Q: The target is the glycine--tRNA ligase beta subunit from Gammaproteobacteria, and the binder is a nanobody.
Target sequence, possibly one domain of the protein: MLARRPTRPADFDARMKAVSHFRTLEAASALAAANKRVSNILAKSDETLNERVNAATLKEPEEIALAMQVVVLRDKLEPYFAEGRYQEALVELAELRDVIDAFFEKVMVNVEDKELRINRLSMLEKLRELFLRVADISLLQ
Starting nanobody, numbered sequentially along the chain shown: EVQLVESGGGVVQPGGSLRLSCVASRISLSGSMFAWYRQTPGNQRDWLATINHNGYTAYADSVKGRFTVSRDNAKNTVYLQMNSLRPEDTALYYCRDSSNDYWGQGTLVTVSS

Co-folded model of the target and the binder:
């Protein structure tokens, strides 16, 4: 016989999990869109890319910002990847959305200067590699 | 061959300060991003701070406001100034060339009363 209903910590937890799940879905959608843009650009090029981004060749503020954030998030998220915490990593990676959007709005990748073009493509390859650490998110488009 | 050598570790009381140095050889700092990490036994290395070629910095939440990364390109050295140290900061501290994936050997920091 129930004398009273118990306090609902599980209901509160379930609501917090639903909010967290929704944020994960938003993050996945944003990253899938960004990954598709990046992959399409890389697929159109058959150039040999640099193994690493050349910092001296970064000129525009938006490309400097993106290059910095790719390295910072790679470093920050290494334990997440090592521990299989991919949903948490995905949410962090989605914070790149504004920096990626600013880059594509202000910076032209396919410029005539070969060194500059290859460097920009090489940075996009590093960004794609980071996305791929969180599984194949392109399926979420 | 590329070498990164950390120094400046030691024993310090809670609330104290230390400055770690990372001297790089065989590479120029001006072209690379550098990061500091720490590791406790049985755990993965945790990223703490990064400094890019232009001097822009980023910090993990656990150390923001207490730790400061800086670089002196003329001395080929990256620094980590650690203030307001806590027992939880006890760890082996590593310098990493994040651009080229080279690591130093680490320097031990112990924070104990």
């Amino acid at each position: 016989m129930l004398a009273r209903r118990p306090t609902r910590p599980a209901d509160f937890d379930a609501r917090m999990k639903a909010v967290s799940h929704f944020r994960t879905l938003e993050a996945a959608s944003a990253l899938a869109a960004a990954n598709k843009r990046v992959s399409n650009i890389l697929a159109k090029s058959d150039e040999t890319l640099n193994e690493r981004v050349n910092a001296a060749t970064l000129k525009e503020p938006e490309e400097i910002a993106l290059a910095m954030q790719v390295v910072v998030l790679r470093d920050k998220l290494e334990p997440y990847f090592a521990e299989g915490r991919y949903q948490e990593a995905l949410v962090e990676l989605a914070e790149l959305r504004d920096v990626i959007d600013a880059f594509f709005e202000k910076v032209m990748v396919n410029v005539e200067d070969k060194e500059l073009r290859i460097n920009r493509l090489s940075m996009l390859e590093k960004l794609r590699e980071l996305f791929l650490r969180v599984a194949d998110i392109s399926l979420l488009q | 061959e590329v070498q990164l050598v950390e120094s400046g570790g030691g024993v310090v009381q809670p609330g104290g300060s230390l400055r770690l140095s990372c001297v790089a050889s065989r590479i120029s700092l001006s072209g690379s991003m550098f990061a500091w990490y720490r590791q406790t036994p049985g755990n993965q290395r945790d990223w703490l701070a990064t400094i890019n070629h232009n001097g822009y910095t980023a910090y993990a939440d656990s150390v923001k406001g207490r730790f400061t990364v800086s670089r002196d390109n003329a001395k080929n050295t990256v620094y980590l100034q650690m203030n307001s140290l806590r027992p939880e900061d006890t760890a082996l501290y590593y310098c990493r060339d994040s651009s080229n994936d080279y690591w130093g050997q680490g320097t031990l920091v112990t924070v104990s009363s």
Every structure and every effect discussed here is computed; no binding has been measured. Describe how the A58G + N100T candidate binds the target compared with the parent sequence, which for now is the starting nanobody.

A: It is predicted to bind far more weakly, so the parent sequence stays as it is. In the parent, A58 in CDR2 rests against the target's V72, while N100 in CDR3 makes only marginal contact with the target's R52. With G58 and T100 in place, the prediction gives no dependable placement of the binder. Glycine has no side chain to offer V72, which may be part of the cost, but the two mutations come together and neither can be singled out.

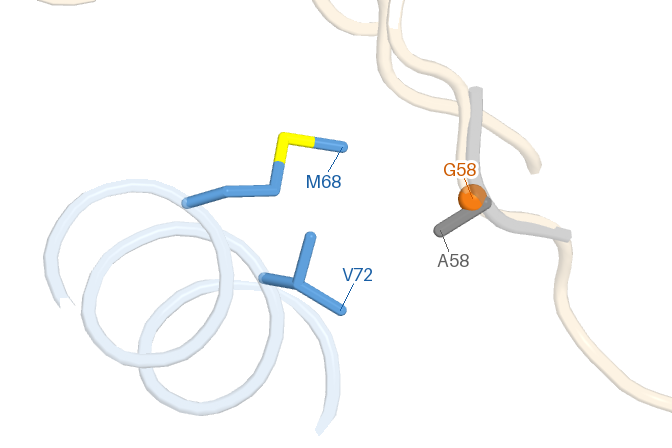
A58G beside the target's M68 and V72, laid onto the earlier design's pose, with the old side chain in gray, the new one in orange and the target's residues in blue. The close-ups each come from a single predicted structure, whose polar contacts are dashed; some don't hold up in repeat predictions, and the text doesn't count them.

Q: Is the T50R + Y56E candidate worse at binding than the parent sequence?

A: Yes, far worse, according to the prediction. Both positions are in CDR2 and both touch apolar parts of the target: T50 meets V72 and Y56 meets M68. The mutations put a positive charge at 50 and a negative one at 56, and no reliable binding pose comes out. A likely reason is that charged groups are poor partners for valine and methionine. The pair is tested only together, so the blame can't be divided. The parent sequence is unchanged.

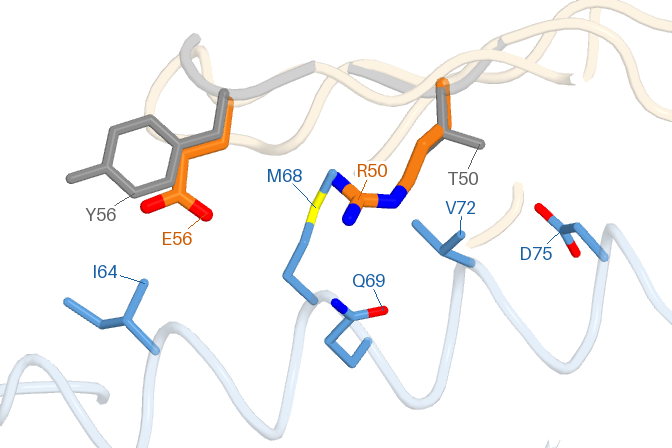
T50R and Y56E near the target's I64, M68, Q69, V72 and D75, laid onto the earlier design's pose.

Q: Quick sanity check on S98N: gain, loss, or wash?

A: Loss, and a large one in the prediction. S98 is in CDR3, where its backbone hydrogen-bonds to the target's R74 and its side chain hydrogen-bonds to the target's D75. Asparagine is also polar and could in principle hydrogen-bond, yet the modelled complex no longer settles into a trustworthy arrangement. This is a single mutation, so the loss belongs to it. Asparagine's greater size is a possible cause, though the contacts don't prove it. S98 stays in the parent sequence.

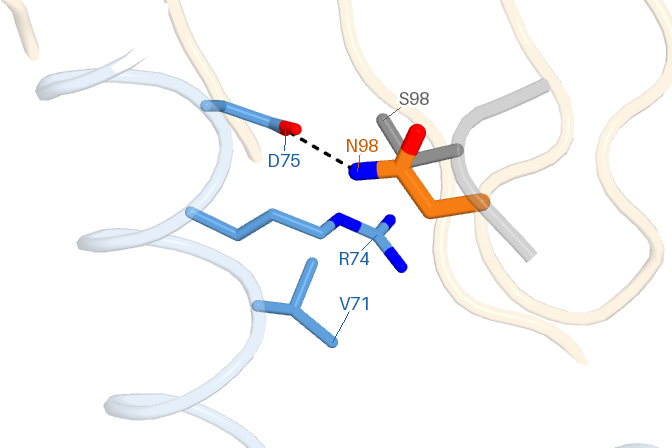
S98N near the target's V71, R74 and D75.

Q: Describe how the S99N + N100D candidate binds compared with the parent sequence.

A: It is predicted to bind more tightly, and both mutations are carried forward. These are neighbors in CDR3. S99 uses its backbone to hydrogen-bond to the target's R52; N99 instead uses its side chain to hydrogen-bond to the backbone of the target's V53. At 100, the marginal contact with R52 becomes a salt bridge, with D100 also lying against that arginine. Elsewhere, the binder's M33 reaches the target's A67, and its Q44 hydrogen-bonds to the target's E83. The attraction of opposite charges between D100 and R52 plausibly helps, but the pair isn't separated, so N99 may contribute too.

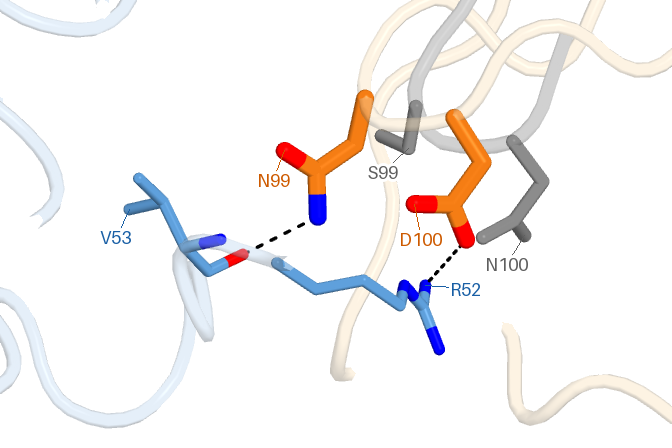
S99N and N100D near the target's R52 and V53.

Q: With N99 and D100 now in the parent sequence, is the R96K + S98T candidate worse at binding?

A: No, it's predicted to be better, and K96 and T98 join the parent sequence. Both are CDR3 positions. R96 forms a salt bridge with the target's D75 while sitting near the like-charged R74. K96 keeps the positive charge near R74 but shows no salt bridge. T98 keeps the backbone hydrogen bond to R74 and adds contact with the target's V71. The hydrogen bond from Q44 to E83 disappears. Threonine's extra methyl group, meeting an apolar valine, may outweigh what is lost, although the two mutations are not tested apart.

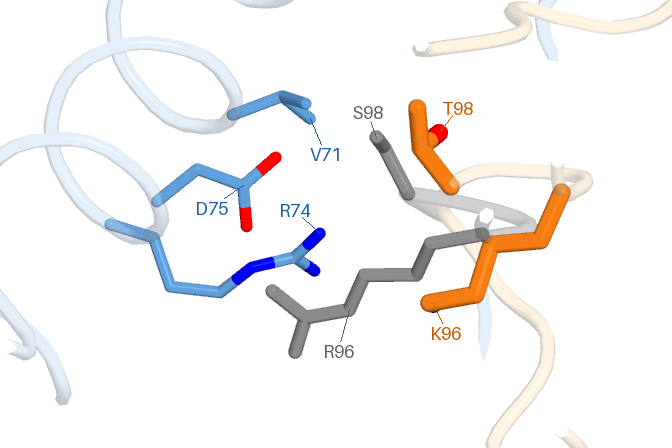
S98T and R96K near the target's V71, R74 and D75.

Q: Quick sanity check on T98D: gain, loss, or wash?

A: Loss, predicted to be large. Oddly, the listed contacts look the same: D98 still touches the target's V71, and its backbone still hydrogen-bonds to R74. Those contacts don't explain the drop. One possibility is that a negative charge is costly beside apolar V71, even with a positive arginine close by. As the only mutation here, T98D carries the whole effect, and T98 remains.

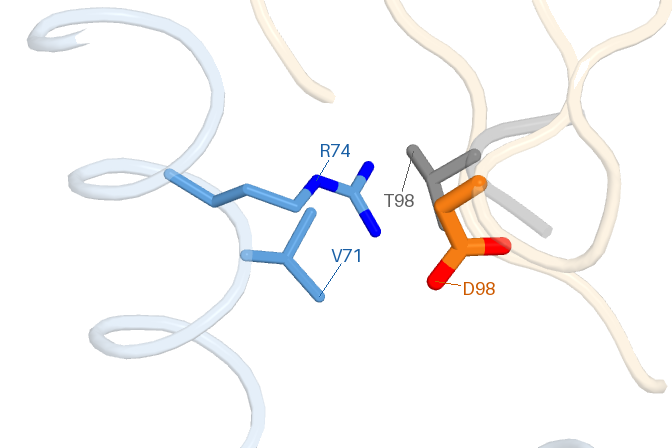
T98D near the target's V71 and R74.

Q: Describe how the T98S + N99T candidate binds compared with the parent sequence.

A: It is predicted to bind far more weakly, with no dependable pose. In the parent, T98 touches the target's V71 and its backbone hydrogen-bonds to R74. N99 leans on the target's R52, hydrogen-bonds to it through its backbone, and uses its side chain to hydrogen-bond to the backbone of V53. S98 lacks the methyl group that threonine offers V71, which may hurt. Still, serine is present at 98 in an earlier parent sequence, so that alone hardly accounts for so large a drop. The effects of S98 and T99 can't be separated, and the parent sequence keeps T98 and N99.

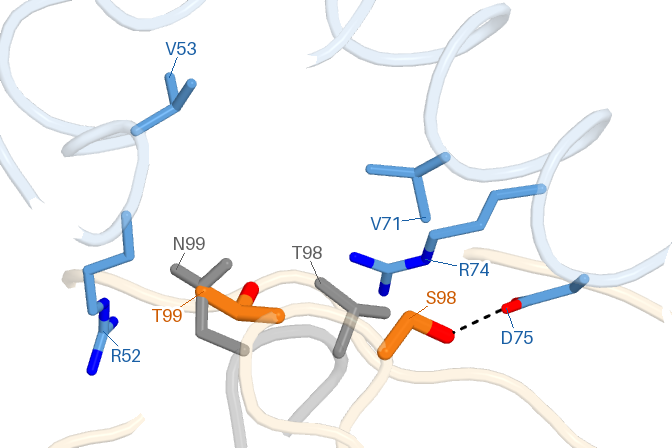
T98S and N99T near the target's R52, V53, V71, R74 and D75.

Q: Is the N99F candidate worse at binding than the parent sequence?

A: No, it's predicted to be better, and F99 is carried forward. N99 makes mostly polar contacts with the target's R52 and V53. F99 gives those up and instead touches V53, A55, L58, A67 and V71, all apolar. The modelled pose shifts as well: in CDR2, N52 now meets the target's I64 and Y56 meets A65, while the framework's W47 reaches M68. In exchange, M33 leaves A67, and Y37 and W47 no longer lie against D75. A large aromatic side chain among apolar residues is the likely source of the gain, and here the mutation stands alone.

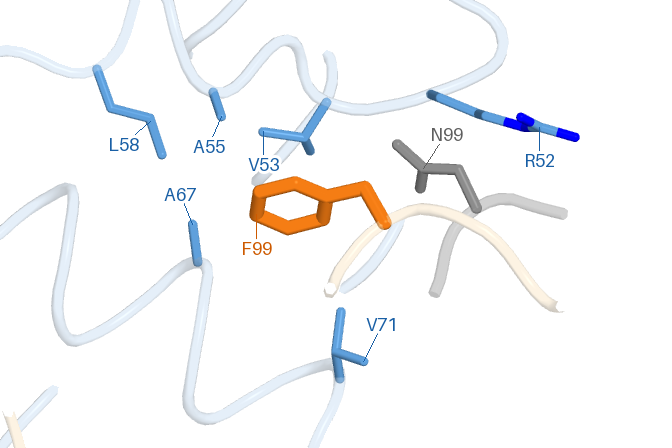
N99F near the target's R52, V53, A55, L58, A67 and V71.

Q: Now from the parent sequence with F99, quick sanity check on Y56W + D100A: gain, loss, or wash?

A: Loss, by prediction. In CDR2, W56 holds the same contacts as Y56, with the target's I64 and A65. In CDR3, A100 has no steady contact, whereas D100 forms a salt bridge with the target's R52. The pose moves: M33 regains A67 and S32 hydrogen-bonds to R52, but Q44 leaves P79 and W47 leaves M68. The backbone pairing of G31 slides from A56 to A55. Losing the charge at 100 is the more visible change and a plausible cause, but W56 isn't cleared by this pair. Y56 and D100 stay.

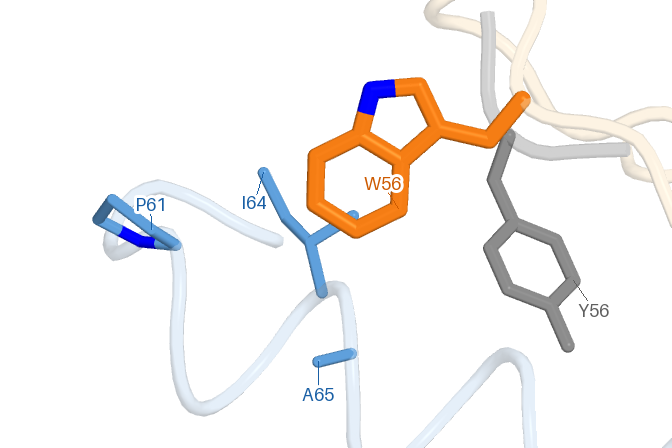
Y56W near the target's P61, I64 and A65, with the old binder laid onto the new pose.

Q: Describe how the T50K + F99M candidate binds compared with the parent sequence.

A: It is predicted to bind far more weakly, and no firm placement emerges. T50 in CDR2 now rests against the target's M68, and F99 in CDR3 touches V53, A55, L58, A67 and V71. The candidate puts a positive charge at the first site and a flexible, non-aromatic chain at the second. Lysine's charge suits an apolar methionine poorly, which may contribute, but the pair doesn't show which mutation does the damage. Neither is kept.

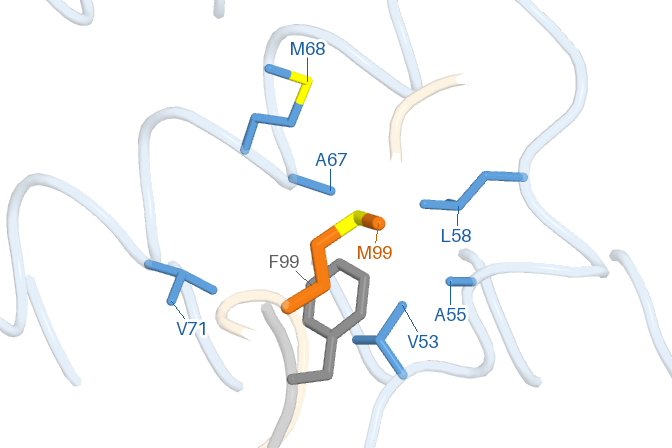
F99M near the target's V53, A55, L58, A67, M68 and V71.

Q: Is the H53K + F99N candidate worse at binding than the parent sequence?

A: Yes, far worse in the prediction, again without a reliable pose. H53 in CDR2 lies against the target's A56 and uses its side chain to hydrogen-bond to the backbone of A55. F99 covers its five apolar partners. Polar N99 is probably a poor match for those partners in the present pose, though K53 changes at the same time and may matter as much. The parent sequence keeps H53 and F99.

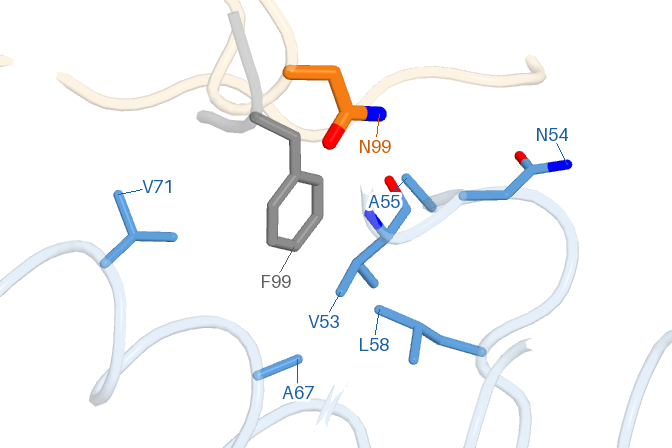
F99N near the target's V53, N54, A55, L58, A67 and V71, laid onto the earlier design's pose.

Q: Quick sanity check on Y56F + D100E: gain, loss, or wash?

A: Wash: the predicted binding is about the same. F56 keeps contact with the target's I64 and A65 and adds M68. E100 preserves the salt bridge with the target's R52. Each mutation retains the main character of the original, aromatic at 56 and negative at 100, which fits the result. Small opposing effects could still be hidden in the pair. With no clear advantage, the parent sequence keeps Y56 and D100.

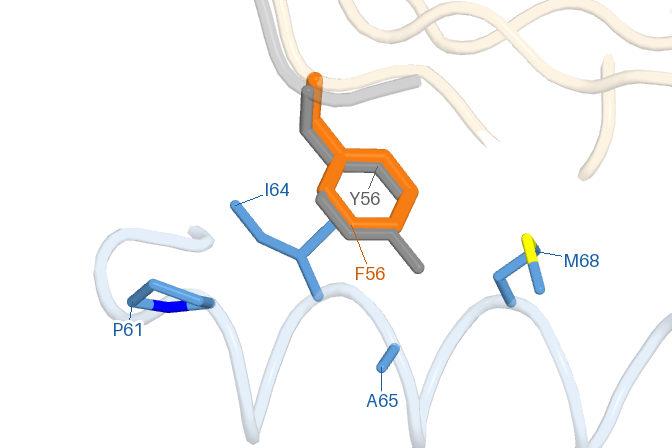
Y56F near the target's P61, I64, A65 and M68.

Q: Describe how the N52V + F99L candidate binds compared with the parent sequence.

A: It is predicted to bind more weakly. V52 in CDR2 has only a slight contact with the target's I64, which N52 meets more fully. L99 touches R52, V53 and A55 but loses L58, A67 and V71. H53 gains contact with A55, while W47 drops M68 and Y56 drops A65. Leucine is apolar but smaller than phenylalanine, so it may simply cover less of the target. V52 could share the blame, and both mutations are dropped.

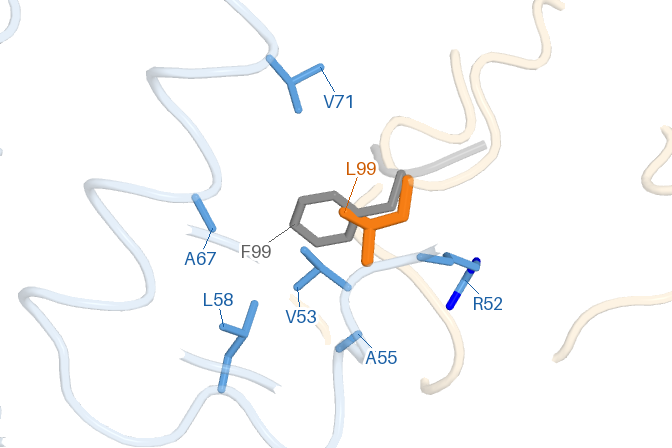
F99L near the target's R52, V53, A55, L58, A67 and V71.

Q: Is the K96Q + D100E candidate worse at binding than the parent sequence?

A: Yes, far worse by prediction, with no trustworthy pose. K96 sits near the target's like-charged R74, so neutral glutamine might be expected to ease repulsion. The contacts don't explain why the prediction goes the other way. E100 appears in the evenly matched candidate with F56, which casts more suspicion on Q96, but this pair doesn't isolate it. K96 and D100 stay.

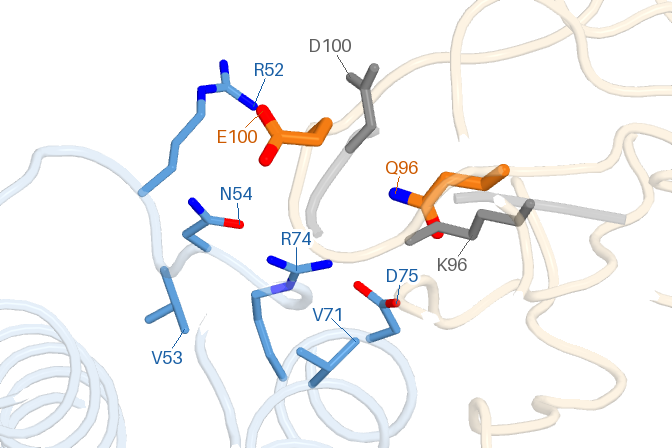
K96Q and D100E near the target's R52, V53, N54, V71, R74 and D75.

Q: Quick sanity check on Y56K + F99M: gain, loss, or wash?

A: Loss, in the prediction. K56 touches the target's M68 but gives up I64 and A65. M99 keeps only V53 and V71 of the five apolar partners, adding a backbone hydrogen bond to R52. The pose shifts so that Y37 and W47 lie against D75, and W47 also meets K76. Meanwhile Q44 leaves P79, and both W47 and T50 leave M68. The reduced apolar contact is a reasonable explanation, shared between two mutations that can't be separated. The parent sequence keeps Y56 and F99.

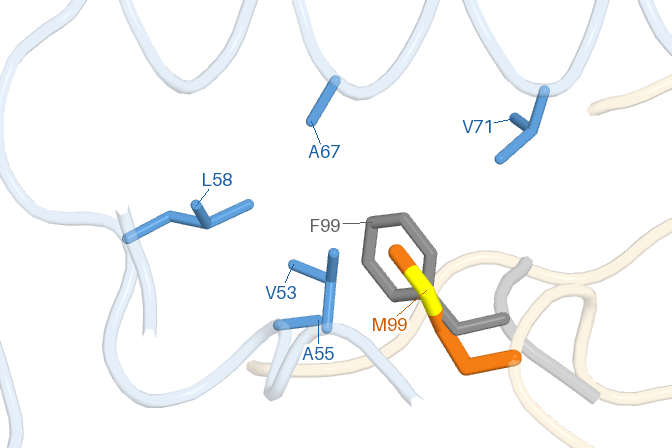
F99M near the target's V53, A55, L58, A67 and V71.

Q: Which sequence is the overall best, and how does it differ from the start?

A: It is the parent sequence that gains F99, predicted to bind far more strongly than the starting nanobody. It carries R96K, S98T, S99F and N100D, all in CDR3.
Final nanobody: EVQLVESGGGVVQPGGSLRLSCVASRISLSGSMFAWYRQTPGNQRDWLATINHNGYTAYADSVKGRFTVSRDNAKNTVYLQMNSLRPEDTALYYCKDTFDDYWGQGTLVTVSS

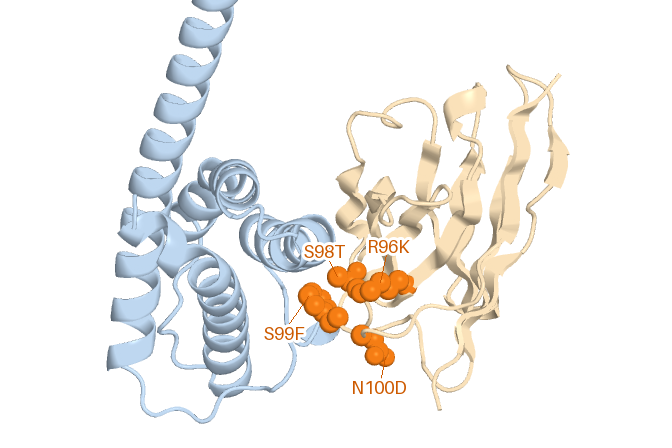
The whole final complex, with the target in pale blue, the binder in pale orange and the side chains that differ from the start as orange spheres.

Q: What does this target want from a binder?

A: The predictions favor a large aromatic at 99, where F99 meets the target's V53, A55, L58, A67 and V71. Leucine, methionine and asparagine all appear there in weaker candidates, though always with a second mutation. Position 98 favors small threonine against V71; asparagine and aspartate each fail alone.

At 100, a negative charge suits the target's R52: aspartate works, and glutamate holds even when paired with F56. D101, never varied, also forms a salt bridge with R74. Position 96 appears to favor a positive charge, but the evidence against glutamine comes from a pair and lacks a clear explanation.

In CDR2, an aromatic at 56 suits I64 and A65, with tyrosine and phenylalanine looking interchangeable. Small T50 and A58 sit against apolar surface, and N52 and H53 add contacts with I64, A55 and A56. Charges at 50 or 56 are best avoided, as is trimming A58, although those warnings rest on paired mutations. In the framework, unvaried W47 touches M68 and V72, and Y37 hydrogen-bonds to D75, so the predictions give no reason to disturb either.